Researcher: The target is the bacterial putative N-acetyltransferase YafP: MEYRVRHSITDAEDVSMLSRLMHESVHGVADSAYSAEERAAWSPAPRDGEEARERFAGQHVWIAEDDEGPCAFMTLKDDGYLDFAYALPRAAGRGAAGRVYDALEAWARAEGVGTLTSDISLVARPFMEKRGWHVLRKQENVVGEVILINFRMEKNLSAEV

The starting nanobody, numbered sequentially along its chain, is: QVQLQESGGGLVQPGGSLRLSCAASGSISSIIIMGWYRQVPGKERELVATIFSSGVTKFADSARGRFTISRGNAKNTVYLQMNNLKPEDTAVYYCWSLENFSNLRQTWGQGTQVTVSS

Structure prediction before any mutation:
Amino acid sequence: MEYRVRHSITDAEDVSMLSRLMHESVHGVADSAYSAEERAAWSPAPRDGEEARERFAGQHVWIAEDDEGPCAFMTLKDDGYLDFAYALPRAAGRGAAGRVYDALEAWARAEGVGTLTSDISLVARPFMEKRGWHVLRKQENVVGEVILINFRMEKNLSAEV
Amino acid sequence: QVQLQESGGGLVQPGGSLRLSCAASGSISSIIIMGWYRQVPGKERELVATIFSSGVTKFADSARGRFTISRGNAKNTVYLQMNNLKPEDTAVYYCWSLENFSNLRQTWGQGTQVTVSS
């Protein structure tokens, strides 16, 4: 068992760490699908301070840890929107995201969440499809001269027996 | 969550001017771009103009030179000044915003009708 997964409401003490984890993930994992210019438009710097705290406030978080510390996480809003889903390069392709996701989905089902939704990157799309999510639409996010592709996706938990 | 409210649409004669406004509210701290799209019935929405939080602006070719985009003193308001309007500018104009903390997430306003007719 390589990963320990913890669950909580997002704590203010975790916000800086989660923001850095996101930034490192975008620049270290998303480079297989996004140019340096696109990644800079997506995450120009780790976010910090009151802006970052407000962005995470009230969300449930699942964090995977290895011997070097936190390495993957996901968050879920009360309405079933999966807001953050990121893994560091050292944890990519090693099952950390799967462990985090399984815990998130199990909790969502136990709490009676009917549908999970999100706006999913090119990199994360195969992971989500393998877990039964489907694309509702492809989206072009125009950031100046850069167009960043992502996908509105969903998984209907209520329709499964 | 972000909410957008447009105003300022209406009927104007060719060569006239209109000023659209868009007020953003809610959790707006992660918005990096605001702007305007327009849509003629039966066609896809097309970009008109955007403004970054930095103040950098961009325009579609059809708008360049005739339209300007600016931020209001209230900081959460964006204006599209449309001058020398032509019948082909007739469309529903939508305010649009993009957040980039976490997922790239778009928000759209309800739309305001602009009609250019003699």

Modeller: All structures here are predicted, and every effect on binding is a computed judgement of the modelled interface, not a measurement.

Researcher: What happens with Ser102Tyr and Arg105Tyr in the binder's CDR3?

Modeller: Predicted binding is far weaker. Ser102 hydrogen-bonds with target Trp42, Asp83 and Tyr86, while Arg105 rests against target Tyr81. The new design cannot be placed reliably. Tyrosine may be too bulky for the serine's niche, but either swap could be responsible.

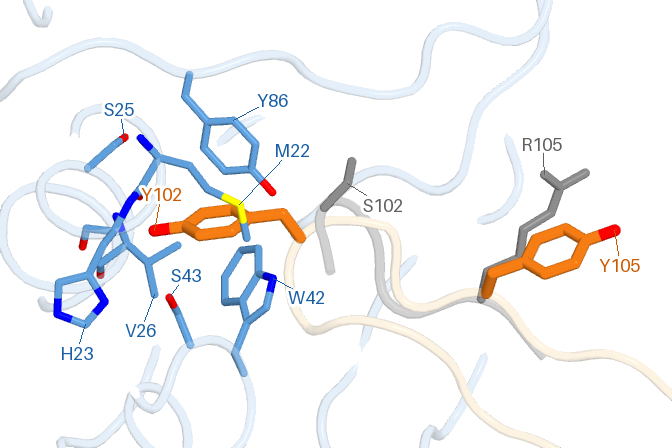
Ser102Tyr and Arg105Tyr overlaid on the earlier pose, with old side chains gray, new ones orange and target residues, including Trp42 and Tyr86, blue. Here and below, any dashes link polar atoms that lie close in one sampled model; the discussion ignores those that don't recur across predictions.

Researcher: And Ser29Tyr, in CDR1?

Modeller: It ranks worse, so the starting nanobody remains the baseline. Serine touches target Glu51, whereas the tyrosine design has no dependable pose, leaving the cause unclear.

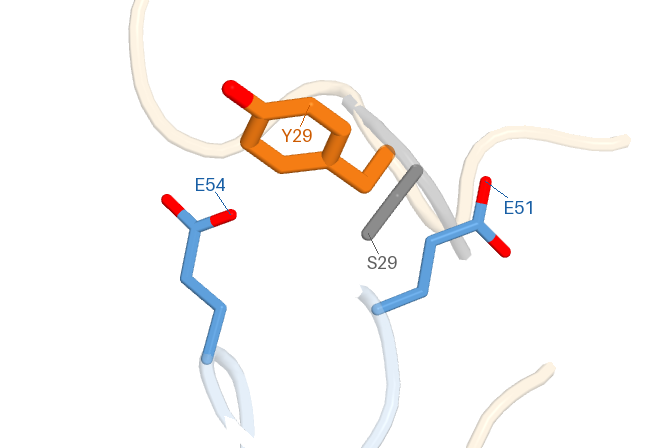
Ser29Tyr beside target Glu51 and Glu54.

Researcher: What about Ile32Gly in CDR1 with Phe52Ala in CDR2?

Modeller: The calculation strongly favors this pair, which enters the baseline. Both old side chains lean on target Val143, and Phe52 also on Gly144; neither replacement keeps a steady contact. Elsewhere, binder Trp96 now meets target Val142 and binder Ser30 meets target Arg55, though binder Asn100 loses hydrogen bonds to the target backbone. Removing bulk may let the nanobody settle differently, but neither swap can be credited alone.

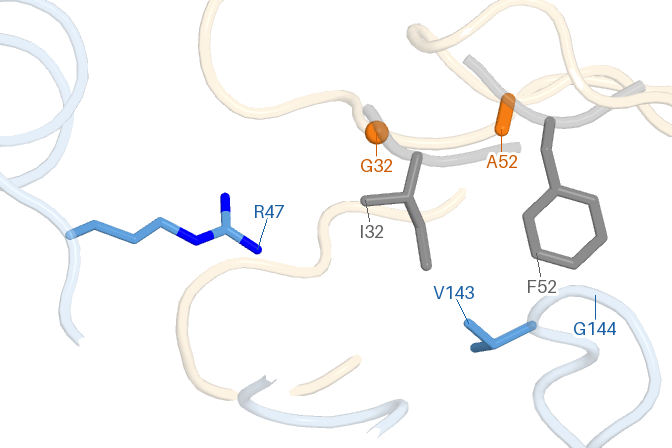
Phe52Ala and Ile32Gly with target Arg47, Val143 and Gly144.

Researcher: How do Asn103Leu and Arg105Ile fare in CDR3?

Modeller: They are predicted to bind far worse. Asn103 hydrogen-bonds to target Ser118 and the backbone of Leu82, Asp83 and Asp119, which a leucine side chain cannot do. Replacing Arg105 removes a positive charge near target Lys77 and Arg152, yet any relief seems outweighed. The new arrangement is too uncertain to check this.

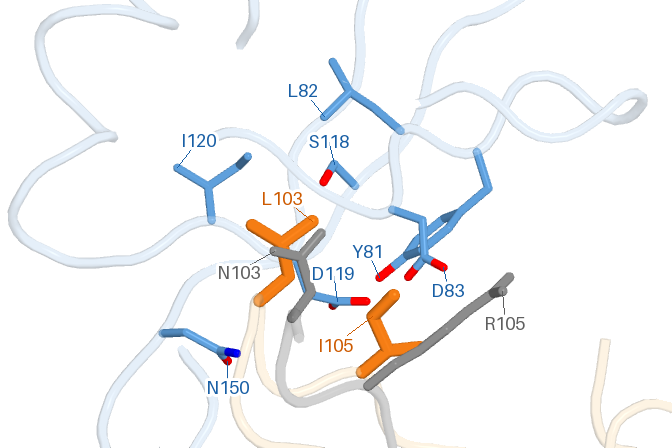
Asn103Leu and Arg105Ile overlaid on the earlier pose, near target Tyr81, Asp83, Ser118 and Asp119.

Researcher: Suppose Ile33Val in CDR1 is combined with Ser102Asp.

Modeller: That ranks worse than the baseline. Valine keeps isoleucine's contact with target Val143. Asp102 retains a backbone hydrogen bond to target Trp42 and touches Arg55, but loses serine's bond to the Asp83 backbone. A carboxylate cannot donate that bond and may be repelled by the acidic Asp83, although the swaps are not separated here.

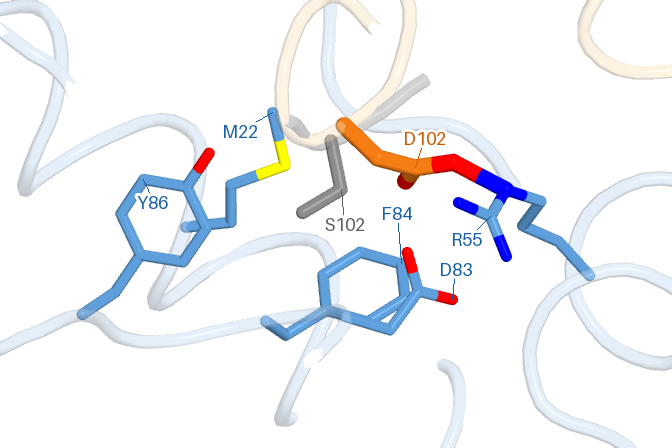
Ser102Asp among target Arg55, Asp83, Phe84 and Tyr86.

Researcher: What do Leu98Lys and Phe101His do in CDR3?

Modeller: They are predicted to destabilize the complex greatly. Leu98 lies against target Asn141, and Phe101 nestles among target Met22, Arg47, Ala52, Arg55, Phe56 and Phe84. No trustworthy pose emerges afterwards. Both replacements are more polar, which plausibly spoils that packing.

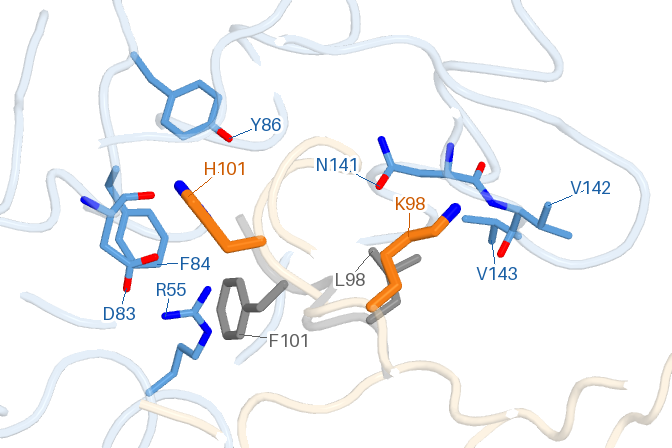
Phe101His and Leu98Lys overlaid on the earlier pose, near target Arg55, Phe84 and Asn141.

Researcher: And Ser29Arg with Glu99Asn, in CDR1 and CDR3?

Modeller: Predicted binding is stronger, and both swaps join the baseline. Ser29 only grazes target Glu54, whereas arginine lies along Glu50, Glu51 and Glu54, making a salt bridge and a backbone hydrogen bond with Glu54. Glu99 has no steady partner, but Asn99 touches target Arg55. A positive side chain suits that acidic stretch of helix, though either swap may contribute.

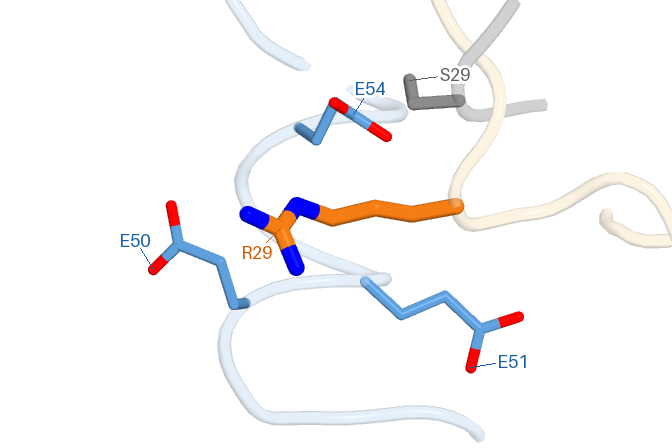
Ser29Arg beside target Glu50, Glu51 and Glu54.

Researcher: What does Asn103Ser do alone?

Modeller: It is heavily disfavored by the calculation. Serine still bonds to the backbone of target Asp83 and Asp119, but asparagine's hydrogen bonds to Tyr81, Ser118 and the Leu82 backbone disappear. Polarity alone seems insufficient: the site probably needs the amide's reach and its ability to donate and accept bonds, a combination leucine also lacks.

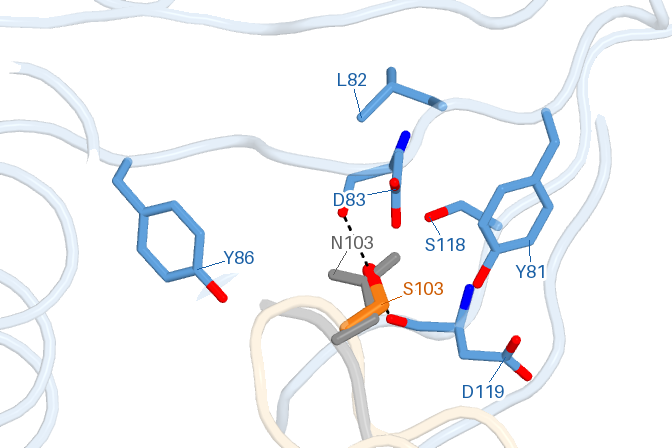
Asn103Ser among target Tyr81, Leu82, Asp83, Ser118 and Asp119.

Researcher: How about Phe101Leu with Ser102Gln?

Modeller: The design ranks far worse, and its placement is uncertain. Leucine may underfill the ring's pocket by target Met22 and Phe84, while glutamine may crowd the serine's position beside target Asp83.

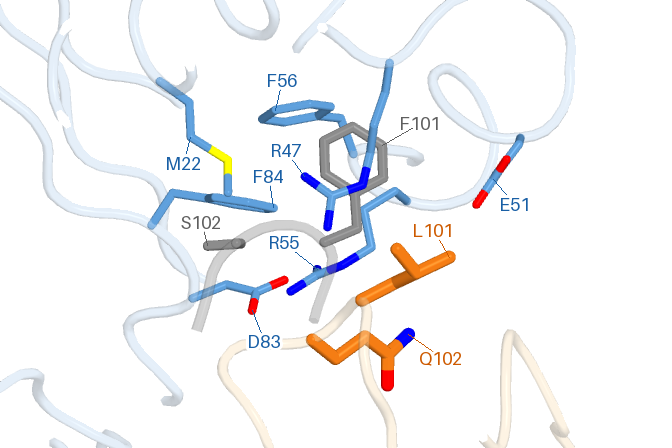
Phe101Leu and Ser102Gln with target Met22, Arg55, Asp83 and Phe84.

Researcher: And Leu104Phe, further along CDR3?

Modeller: Predicted binding is much weaker. Phenylalanine keeps leucine's contacts with target Trp42, Asn141, Leu148 and Asn150, and adds Val143. However, binder Asn100 loses its hydrogen bond to target Ala41, binder Phe101 parts from target Phe56, and binder Arg29 loses its backbone bond to target Glu54. The larger ring may gain a local contact by shifting the rest of the interface.

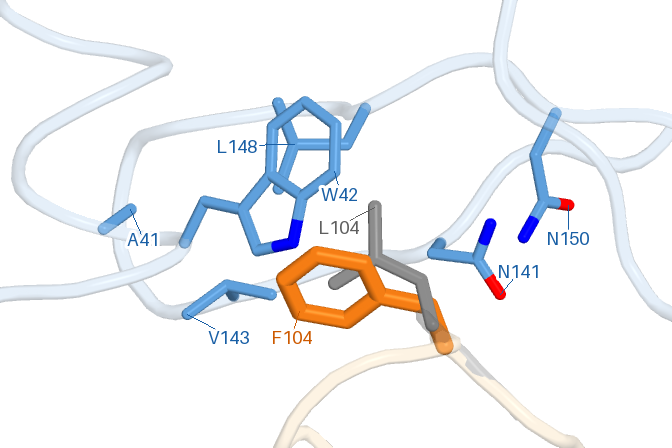
Leu104Phe among target Trp42, Asn141, Val143 and Leu148.

Researcher: What comes of Asn99Arg and Phe101Pro?

Modeller: The calculation strongly disfavors them. Both original residues touch target Arg55, and the new contacts cannot be read reliably. Arginine would bring like charge near Arg55, while proline removes the aromatic ring and constrains the backbone. Either could disrupt the loop's fit.

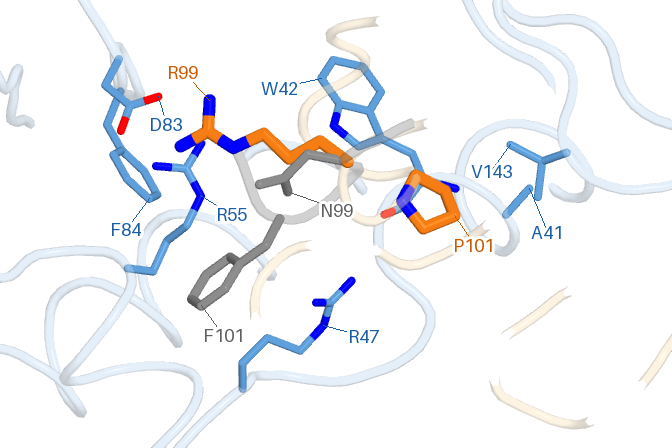
Phe101Pro and Asn99Arg overlaid on the earlier pose, near target Arg47, Arg55 and Phe84.

Researcher: What if Arg29Ser is paired with Asn99Asp?

Modeller: Predicted binding is about the same, and the baseline keeps Arg29 and Asn99. Serine gives up the salt bridge to target Glu54 and just brushes Glu51, while Asp99 turns a simple contact with target Arg55 into a salt bridge. The new charge pair may compensate for the lost one.

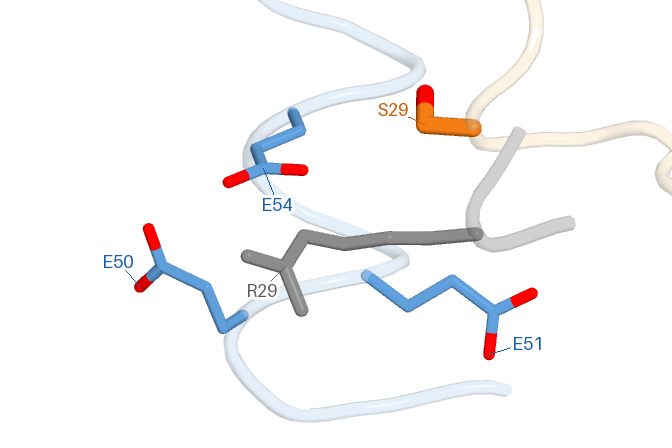
Arg29Ser beside target Glu50, Glu51 and Glu54.

Researcher: And Val56Thr, in CDR2?

Modeller: It ranks about level with the baseline and is not carried forward. Neither valine nor the similarly shaped threonine makes steady contact with the target, which fits that result.

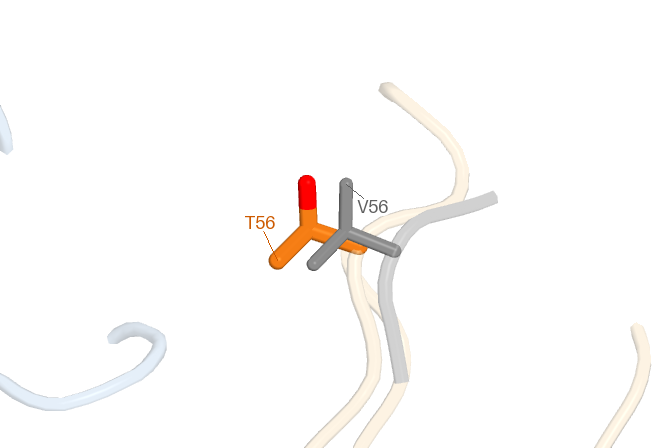
Val56Thr, with no target residue close enough to be drawn.

Researcher: How do Phe101Leu and Leu104Phe behave together?

Modeller: This design is predicted to bind far worse and has no reliable pose. Exchanging the residues preserves the loop's composition, so shape probably matters: a ring by target Met22 and Phe84, and a branched chain by target Trp42 and Leu148.

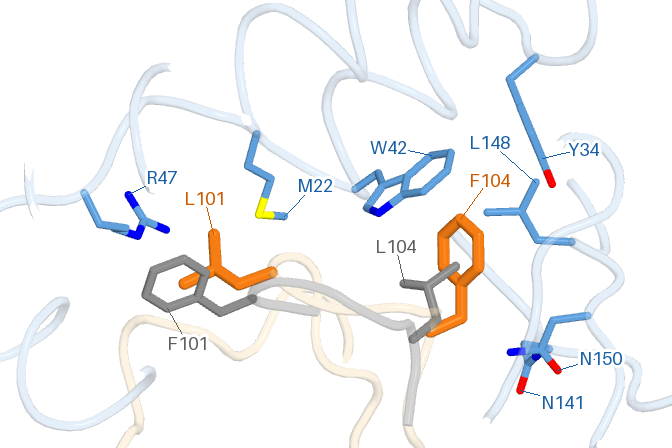
Phe101Leu and Leu104Phe with target Met22, Trp42, Asn141 and Leu148.

Researcher: What about Leu98Met?

Modeller: It ranks far worse. Leucine sits against target Asn141, while the methionine design cannot be positioned with confidence. Hydrophobicity alone appears insufficient, but that modest contact does not explain so large an effect.

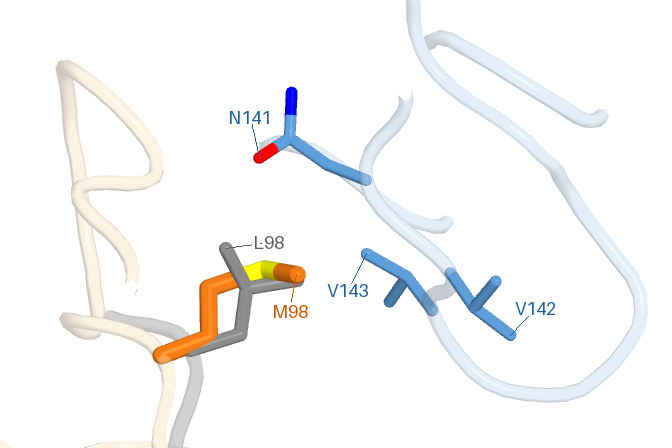
Leu98Met near target Asn141, Val142 and Val143.

Researcher: And Arg29Ser with Leu98Ile?

Modeller: They are predicted to destabilize the complex substantially. Ser29 hydrogen-bonds to target Glu54 but loses the salt bridge, this time without binder Asp99 to compensate. Ile98 keeps the contact with target Asn141 and adds Val143. The lost charge pair or the altered branching could matter, and the contacts do not settle which.

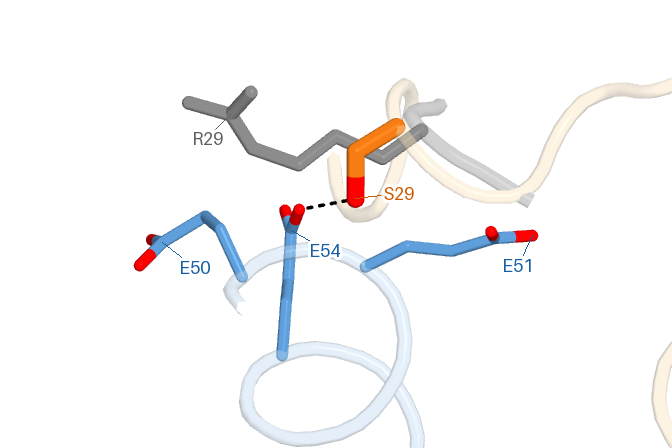
Arg29Ser with target Glu50, Glu51 and Glu54.

Researcher: What follows from Ser27Thr in CDR1 with Asn99Pro?

Modeller: Predicted binding is far weaker. Ser27 only skims target Glu54 and Asn99 touches target Arg55; where their replacements sit is uncertain. Proline could distort CDR3 just ahead of its main contacts, but its effect is not isolated.

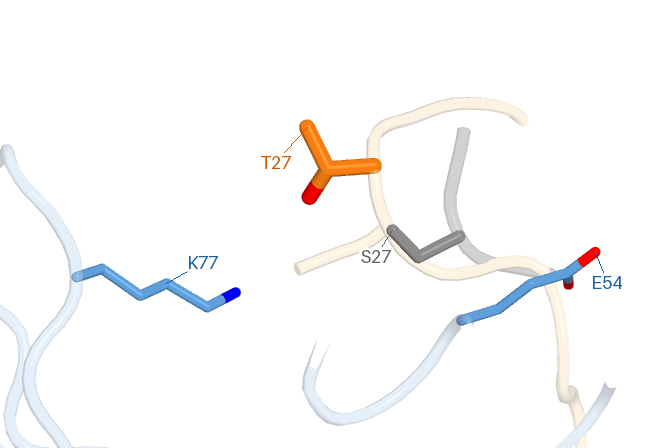
Ser27Thr near target Glu54 and Lys77.

Researcher: How does Ile33Ala fare?

Modeller: It is predicted to bind better and joins the baseline. Isoleucine presses against target Val143, whereas alanine only brushes Val142 and Val143. Meanwhile, binder Thr50, Ala52 and Val56 gain contacts with target Val142, Val143 and Gly144, respectively, although binder Arg29 loses its backbone bond to target Glu54. Trimming the side chain probably lets CDR2 approach more closely. The earlier valine, which keeps the Val143 contact, may not trim enough.

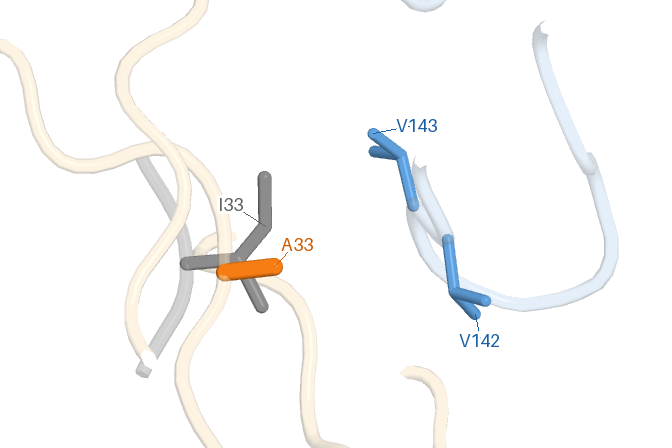
Ile33Ala beside target Val142 and Val143.

Researcher: Which design ranks best overall?

Modeller: The one carrying Ser29Arg, Ile32Gly, Ile33Ala, Phe52Ala and Glu99Asn. It ranks far better than the start, with a confidently predicted interface: QVQLQESGGGLVQPGGSLRLSCAASGSIRSIGAMGWYRQVPGKERELVATIASSGVTKFADSARGRFTISRGNAKNTVYLQMNNLKPEDTAVYYCWSLNNFSNLRQTWGQGTQVTVSS

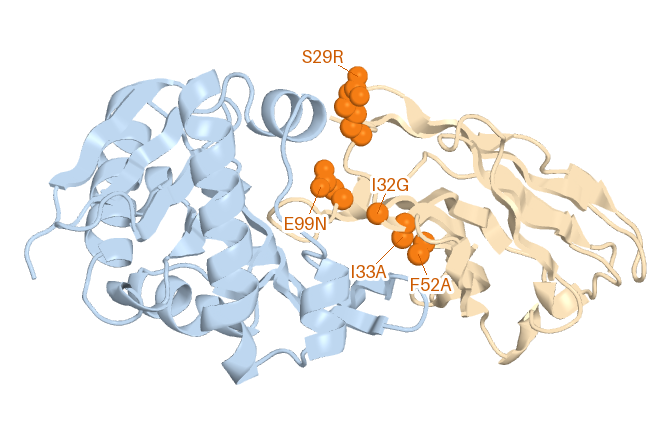
The whole final complex, with the target pale blue, the binder pale orange and side chains that differ from the start as orange spheres.

Researcher: So what does this target want from a binder?

Modeller: The predictions favor keeping the core of the binder's CDR3. That means aromatic Phe101 in the pocket by target Met22 and Phe84, small Ser102 bonding to target Asp83, and the Asn103 amide reaching target Tyr81, Ser118 and nearby backbone. Leucine is preferred at binder positions 98 and 104, beside target Asn141. Single swaps support the choices at 98, 103 and 104, while the evidence for 101 and 102 comes only from pairs.

Around that core, the predictions favor small residues at binder positions 32, 33 and 52, apparently leaving room for target Val142 to Gly144. They also seem to favor a complementary charge: binder Arg29 toward target Glu54, or about equally Asp99 toward target Arg55. They argue against added bulk at binder positions 102 and 104, proline at 99 or 101, and tyrosine at 29. Even mild swaps within the CDR3 core are predicted to weaken binding greatly.